Biochemist: How does an antibody grip a surface that mixes acidic and basic side chains with exposed backbone and small hydrophobic patches? That is the problem on this bacterial resolvase-like protein.

Target: MTGLKIGYARVSTTGQDLTAQREGLIAFGVHPDEVYVDHGLTGTNRTRPGLREALAAVRSGDTLVVTKLDRLARSLPDARNIADELTTKGVTLSIGGS

Starting Fv: VH: EVQLVESGGGLVQPGGSLRLSCEASEITSRPRSMNWVRQAPGKGLEWVSIIYSYGATTYADSVKGRFTISRDNSKNTMYLQMNSLRAEDTAVYYCARELSQGVLLFWGQGTLVTVSS VL: QSVLTQPPSVSAAPGQKVTISCSGSSSNIGSYLVSWYQQLPGTAPKLLIYDNNIRPSGIPDRFSGSKSGTSATLGITGLQTGDEADYYCGTLDYSTEEQVFGGGTKLTVL

The predicted pose of the binder on its target:
Amino acid sequence: MTGLKIGYARVSTTGQDLTAQREGLIAFGVHPDEVYVDHGLTGTNRTRPGLREALAAVRSGDTLVVTKLDRLARSLPDARNIADELTTKGVTLSIGGS
Amino acid sequence: EVQLVESGGGLVQPGGSLRLSCEASEITSRPRSMNWVRQAPGKGLEWVSIIYSYGATTYADSVKGRFTISRDNSKNTMYLQMNSLRAEDTAVYYCARELSQGVLLFWGQGTLVTVSS
Amino acid sequence: QSVLTQPPSVSAAPGQKVTISCSGSSSNIGSYLVSWYQQLPGTAPKLLIYDNNIRPSGIPDRFSGSKSGTSATLGITGLQTGDEADYYCGTLDYSTEEQVFGGGTKLTVL
Repeated sequence: MTGLKIGYARVSTTGQDLTAQREGLIAFGVHPDEVYVDHGLTGTNRTRPGLREALAAVRSGDTLVVTKLDRLARSLPDARNIADELTTKGVTLSIGGS
Repeated sequence: EVQLVESGGGLVQPGGSLRLSCEASEITSRPRSMNWVRQAPGKGLEWVSIIYSYGATTYADSVKGRFTISRDNSKNTMYLQMNSLRAEDTAVYYCARELSQGVLLFWGQGTLVTVSS
Repeated sequence: QSVLTQPPSVSAAPGQKVTISCSGSSSNIGSYLVSWYQQLPGTAPKLLIYDNNIRPSGIPDRFSGSKSGTSATLGITGLQTGDEADYYCGTLDYSTEEQVFGGGTKLTVL
């Protein structure tokens, strides 16, 4: 059963690496219309609406794709919590195309 | 390409109510945040409200308590319930679909709301 | 008053160049990426630039954007009469938790 690849990118206020992240996600098979982005995250208590929308968009059999782990998670415990949520939903996490 | 069509605008007296609809078609992607933006005659753009795909909502201070945004993802439709309308609510109301946080890529053509005695 | 400040109008001859400024604060332009919207007479706004300097598909490269500190600039070269429109900058503002727009700049091509 083939699910969709849903991409997530997180960028600084300058946006310098956003093009590279989008291109990387597309190279990993994410359709440009399935990329979710959080912009301008300078604080630690931000709601990350792009990530929340990506997590709401994924369905069982989908793959959530990020170019690097630090785009998805701010710490190892954070990464584990997100990965556990994805596992519960039947969603694969791919980091760097893996 | 995504198409957005607003409806429900019209002439209403102060204190009245209207419900606007925004129907999206030609969607090939997963749900996205949707916005209402208004433009009074001869004036600039004013953001009104957002509803996220996960259901959270935020409103401009000028409409809090009077307007309610909602969505029905099964119908690809967003709504704006406008109560206690005032003359200053007179505007063309646009719906807009985000590309990413704060980036309004797709716009409808607008629906006119006129609040007048 | 608009949260973001733009000049009310600019003008130039066909073929020339203009810039349109957008001035904000640390809570908006200083913290978030900037978009620009073009509104042709009698039409809905159209996304022209996002993420400070990225053009959506179909926008010619004579439109450009930049951001420095709490200010952003839209550049238009090779002006055409069809560029006559209102131009709005837009971004997020974390202090109000809103999308905010500039007051708009009317471009006249003489």

Structural biologist: All structures and binding changes here are computed, not measured. Numbering is sequential along each chain; antibody residues carry VH or VL, and bare numbers are the target's.

Biochemist: VH S29 grazes D33 and E34, and VL Y32 grazes T13, H39 and G40. Is binding impaired by VH S29T + VL Y32S?

Structural biologist: No, it's predicted to be preserved. VH T29 rests against E34 and VL S32 skims H39, suggesting neither original contributes much here. The start remains the running best.

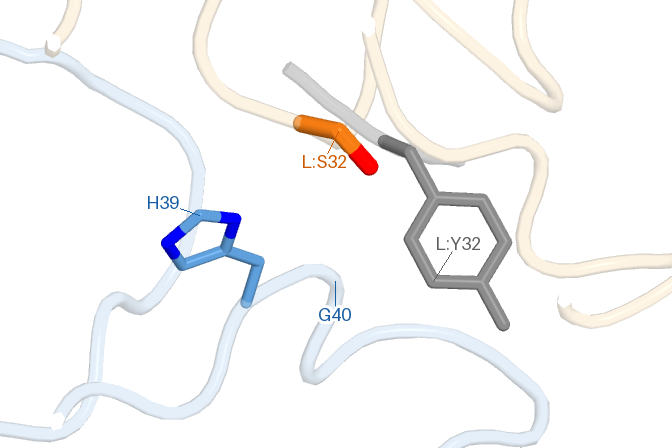
VL Y32S near H39 and G40, with the old side chain gray, the new one orange and target residues blue. These views use one predicted model apiece and draw its polar contacts as dashes; only those that persist from model to model count as bonds in the text.

Biochemist: In CDR-H1, VH R30 lies against L4, A57 and R59 and salt-bridges D62, VH P31's backbone binds Y36, and VH S33 hydrogen-bonds E53. Is VH R30F + P31S + S33Q a better binder?

Structural biologist: No, a far poorer one in the prediction. No reliable pose emerges, so the cause is unclear.

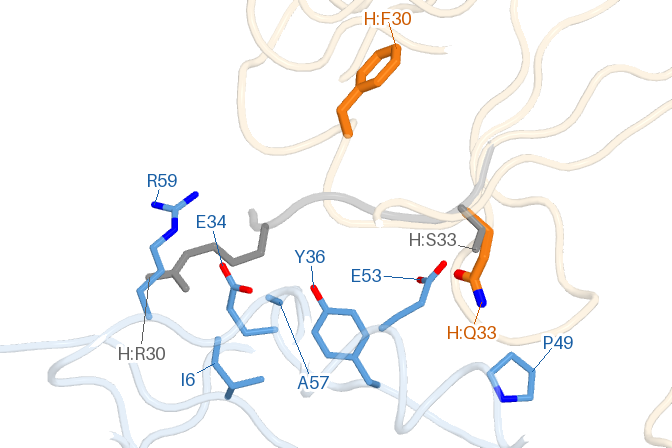
VH R30F + S33Q overlaid on the earlier pose, near E34, Y36, E53 and A57.

Biochemist: VH S29 skims D33 and E34, and VH L99 in CDR-H3 skims V35. Your verdict on VH S29T + L99Y?

Structural biologist: A predicted help, and the new running best. VH T29 meets E34, while VH Y99 lies against D33 and hydrogen-bonds the P32 backbone. Tyrosine's longer reach probably matters, though it isn't tested alone.

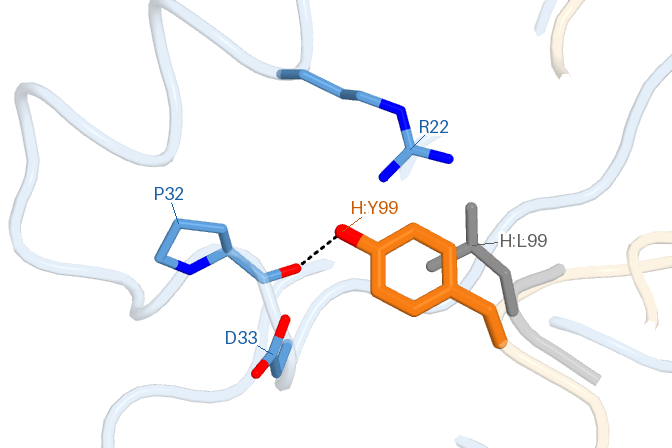
VH L99Y near R22, P32 and D33.

Biochemist: VH S33 binds E53, VL Y50 brushes R22, and VL Y94 contacts T44. Can VH S33T + VL Y50D + VL Y94F out-bind the running best?

Structural biologist: No, it's predicted to fall short. VL F94 adds T42, but VL D50 makes no stable contact and VH T33 loses its backbone bond to E53, either of which may cost.

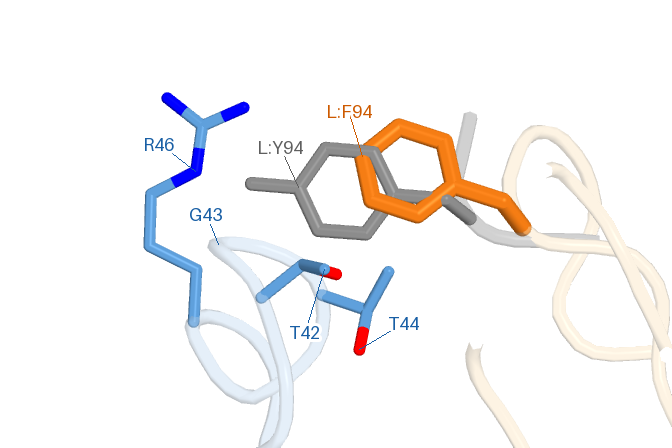
VL Y94F near T42 and T44.

Biochemist: VH S33 holds E53, VL L33 leans on H39, and VL I54 skims T19. What does VH S33T + VL L33G + VL I54Y do?

Structural biologist: It greatly weakens predicted binding. VL Y54 still only skims T19, glycine abandons H39, and VH S33T again sheds a bond to E53. Both losses plausibly count.

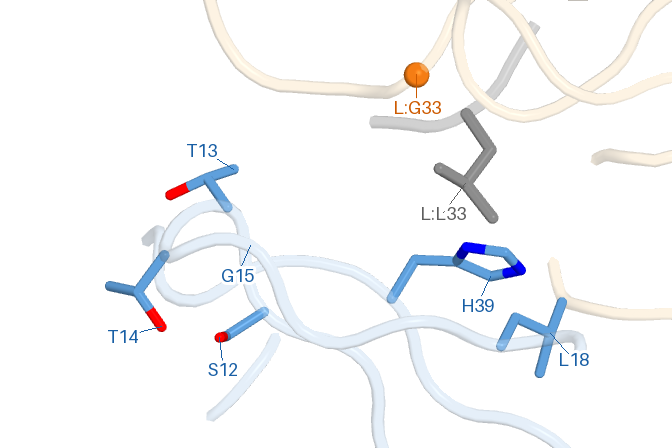
VL L33G near G15, L18 and H39.

Biochemist: VH T58 has no lasting contact, VH E98 sits near E53, and VL E97 hydrogen-bonds T47. Is binding impaired by VH T58N + VH E98A + VL E97D?

Structural biologist: Not at all; it's predicted to be enhanced, making this the running best. VH N58 grazes T44, VL D97 binds the T44 backbone, and VL Y32 gains a bond to T42. VH A98 removes an acid beside an acid, probably easing repulsion, but the credit can't be divided.

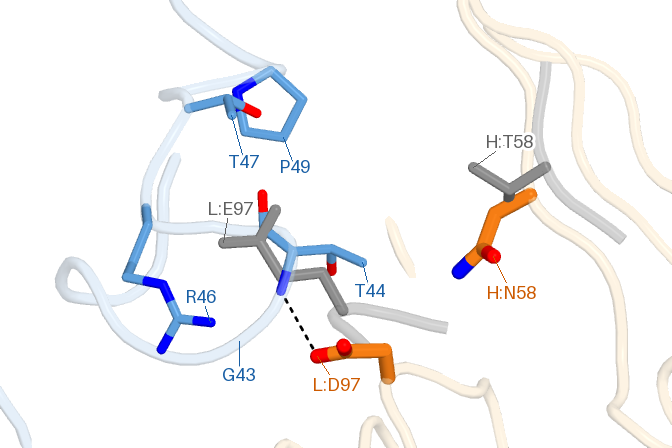
VL E97D + VH T58N near T44, T47 and P49.

Biochemist: VH T28 brushes E34, VH T29 brushes D33 and E34, and VH S100 contacts V37. Is VH T28I + T29S + S100P the better binder?

Structural biologist: No, it's predicted to be far poorer. VH I28 and VH S29 lose touch. Proline keeps V37 but may distort CDR-H3, and hydrogen bonds to E34, T42 and T44 disappear.

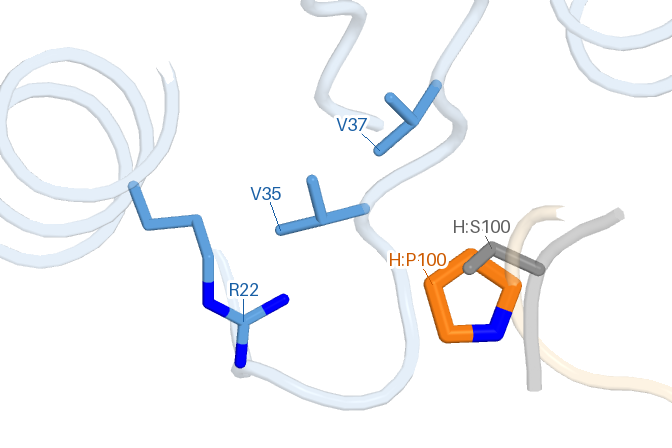
VH S100P near R22, V35 and V37.

Biochemist: In CDR-H2, VH Y52 covers P49 and E53, and VH S53 hydrogen-bonds E53; VL I54 grazes T19. Help or hindrance: VH Y52M + VH S53K + VL I54W?

Structural biologist: A large predicted hindrance, with no trustworthy pose. Lysine might complement E53's charge, yet may not fit where serine does.

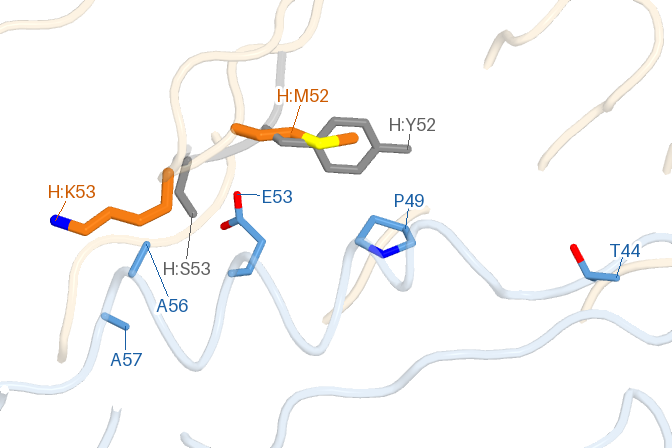
VH S53K + Y52M near P49, E53 and A56.

Biochemist: VH R30 reaches L4, A57 and D62, VL G30 skims T13, and VL Y32 contacts H39 and bonds to T42. Can VH R30S + VL G30F + VL Y32L out-bind the running best?

Structural biologist: No, it's a predicted tie, so isn't kept. VH S30 hydrogen-bonds E34 and touches Y36, VL F30 skims T13, and VL L32 keeps H39. The D62 salt bridge and T42 bonds seem replaceable.

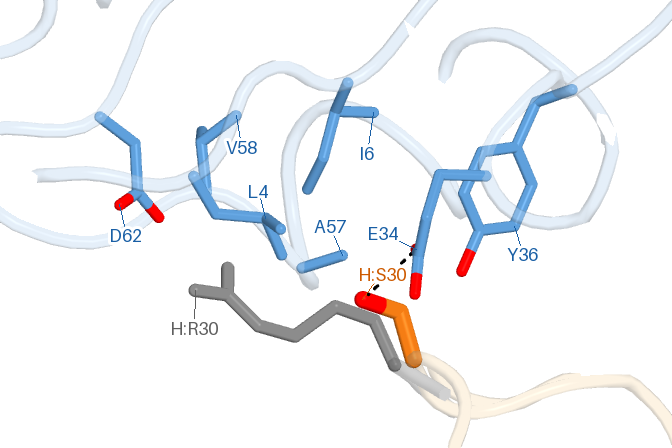
VH R30S near E34, Y36 and D62.

Biochemist: VH Y99 engages P32 and D33, and VL L33 nestles against G15, L18 and H39. What does VH Y99G + VL L33Q do?

Structural biologist: It sharply weakens computed binding. Glycine merely grazes V35, and glutamine retains only H39. Both changes strip away packing, the likely cause.

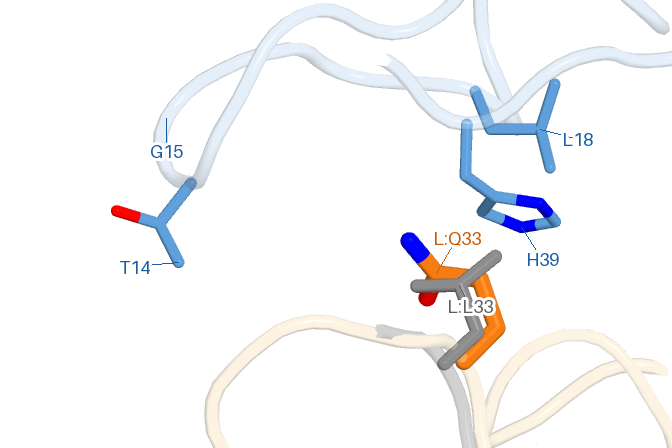
VL L33Q near G15, L18 and H39.

Biochemist: VH T29 skims D33 and E34, and VH S33's backbone binds E53. Is binding impaired by VH T29H + S33N?

Structural biologist: Yes, severely, in the prediction. Histidine packs against H31, D33 and E34, and asparagine bonds to E53. However, VH Y52 loses P49 and E53, and VH S53 loses a bond, suggesting that asparagine crowds its neighbors.

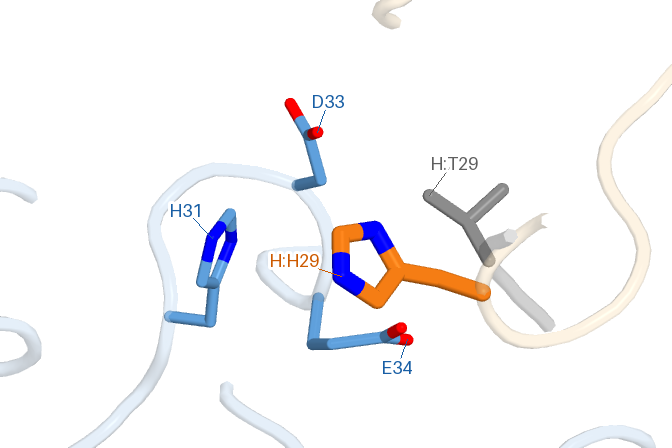
VH T29H near H31, D33 and E34.

Biochemist: VH R32 binds the D33 and V35 backbones and lies against Y36; VL Y32 holds H39 and T42. Is VH R32S + VL Y32I a better binder?

Structural biologist: No, a poorer one, as modelled. Serine only brushes E53, and isoleucine keeps just H39. Since the candidate with VL L32 tied without T42, I suspect the lost arginine.

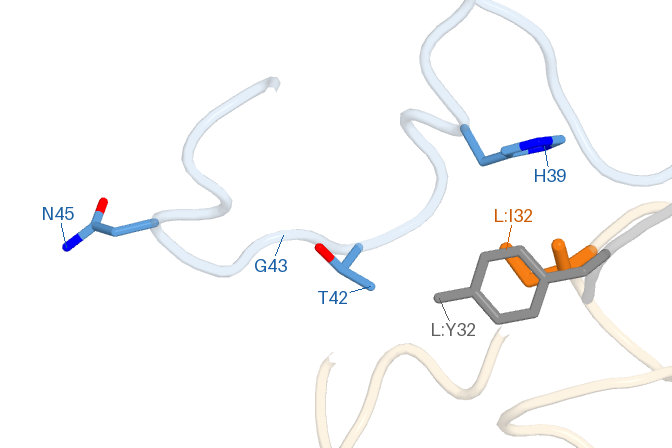
VL Y32I near H39 and T42.

Biochemist: VH Y52 covers P49 and E53, VH N58 grazes T44, and VL Y32 holds H39 and T42. Your verdict on VH Y52L + VH N58Y + VL Y32V?

Structural biologist: A major predicted hindrance. Leucine loses P49, VH Y58 finds no partner, and valine keeps only H39. Reduced cover on the helix may contribute.

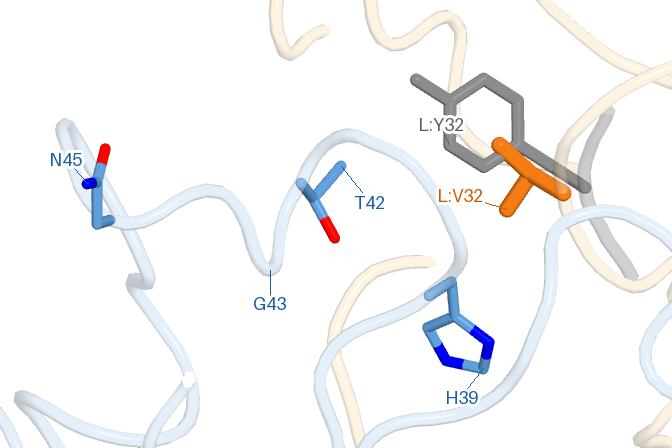
VL Y32V near H39 and T42.

Biochemist: VH S53 bonds to E53, and VH S100 sits against V37. Can VH S53T + S100K out-bind the running best?

Structural biologist: No, it's predicted to fall far short. Threonine keeps E53, but lysine reaches P32 and D33 and the pose shifts. CDR-H1 loses backbone bonds to E34 and Y36, which the new contacts apparently can't offset.

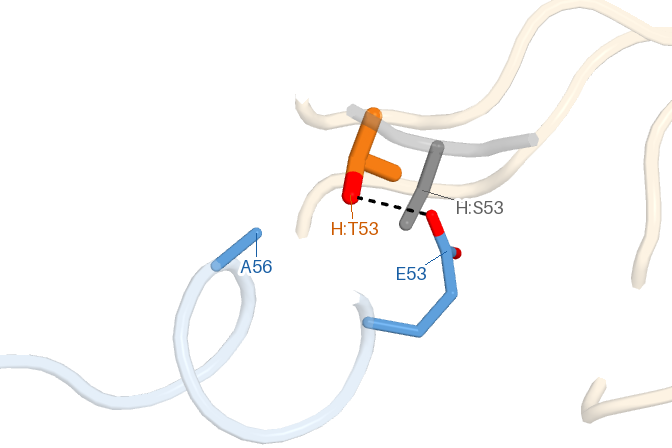
VH S53T near E53 and A56.

Biochemist: From those same serines on E53 and V37, with VL S31 skimming T13, what does VH S53D + VH S100R + VL S31A do?

Structural biologist: It greatly weakens predicted binding. Arginine keeps V37 and alanine grazes H39 and L41. Aspartate trades hydrogen bonds to E53 for a like charge, a likely penalty, and VL D51's salt bridge with R22 goes.

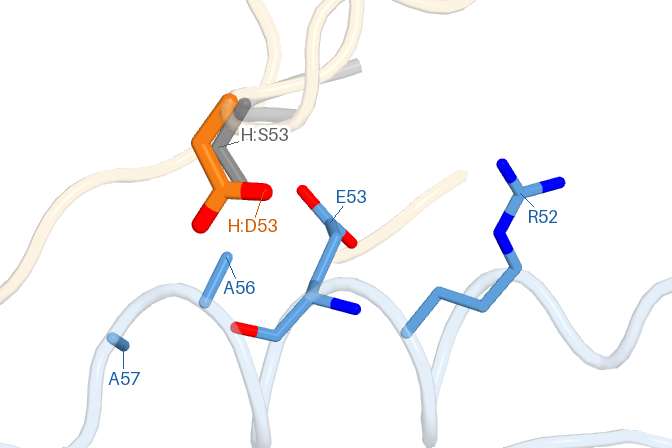
VH S53D near R52, E53 and A56.

Biochemist: VH R32 binds D33, V35 and Y36, VH Y54 covers P49, R52 and E53, and VH Y99 engages P32 and D33. Is binding impaired by VH R32K + Y54F + Y99F?

Structural biologist: No, it's predicted to be preserved, leaving the running best unchanged. VH K32 and VH F54 reproduce the old contacts, while VH F99 moves to R22. The rings seem to matter more than their hydroxyls.

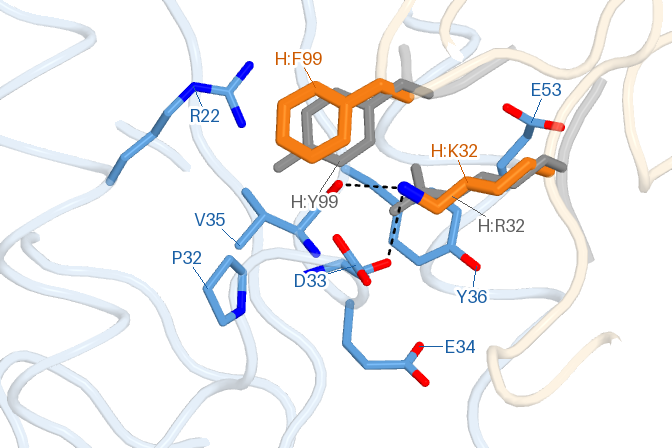
VH R32K + Y99F near R22, D33, V35 and Y36.

Biochemist: VH T29 brushes D33 and E34, and VH S100 touches V37. Is VH T29Y + S100L the better binder?

Structural biologist: No, it's predicted to be poorer. Tyrosine hydrogen-bonds D33 and leucine keeps V37, so the contacts explain little. Every candidate replacing VH S100 has lost, hinting at limited room.

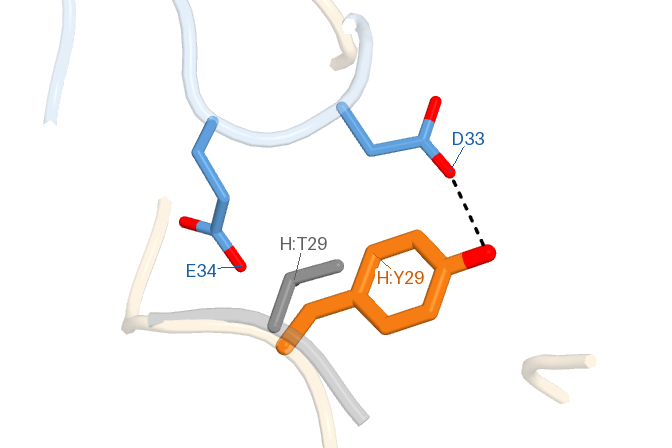
VH T29Y near D33 and E34.

Biochemist: VH Y52 covers P49 and E53, VL L33 meets G15, L18 and H39, and VL Y94 contacts T42. Help or hindrance: VH Y52L + VL L33F + VL Y94R?

Structural biologist: A predicted hindrance. Leucine keeps both partners this time and phenylalanine adds V11, but arginine only grazes T42. Backbone bonds to T42 and T44 vanish, so a looser hold on that loop may be responsible.

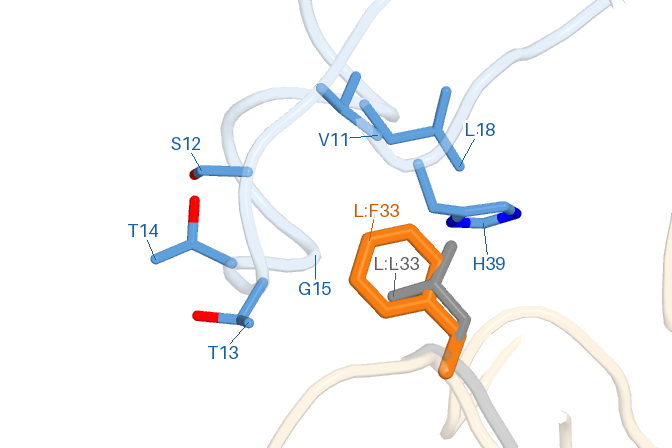
VL L33F near V11, G15, L18 and H39.

Biochemist: Which design is best overall?

Structural biologist: The one carrying VH S29T + T58N + E98A + L99Y and VL E97D. Its modelled interface is confident, and its predicted binding far exceeds the start's.

Final Fv: VH: EVQLVESGGGLVQPGGSLRLSCEASEITTRPRSMNWVRQAPGKGLEWVSIIYSYGATNYADSVKGRFTISRDNSKNTMYLQMNSLRAEDTAVYYCARAYSQGVLLFWGQGTLVTVSS VL: QSVLTQPPSVSAAPGQKVTISCSGSSSNIGSYLVSWYQQLPGTAPKLLIYDNNIRPSGIPDRFSGSKSGTSATLGITGLQTGDEADYYCGTLDYSTDEQVFGGGTKLTVL

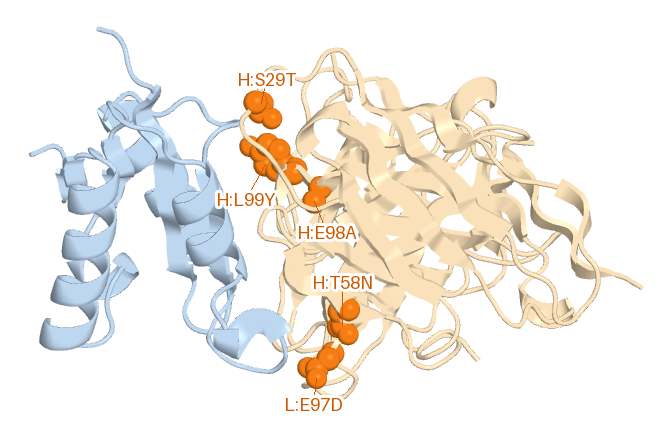
The final complex, target pale blue and binder pale orange, with changed side chains as orange spheres.

Biochemist: What does this target want?

Structural biologist: The predictions favor a long, basic side chain at VH 32 for the D33 and V35 backbones, with CDR-H1's own backbone bonding to E34 and Y36. Around E53 they favor small serines at VH 33 and VH 53, flanked by aromatics at VH 52 and VH 54. They also favor an aromatic at VH 99, serine at VH 100, leucine at VL 33, and VL Y94 and VL D97 on the T42–T44 loop. VH 30 and VL 32 look more tolerant.

They disfavor acids near E53, enlarging those serines, and glycine where a side chain provides packing. Since substitutions came in groups, each preference remains an inference.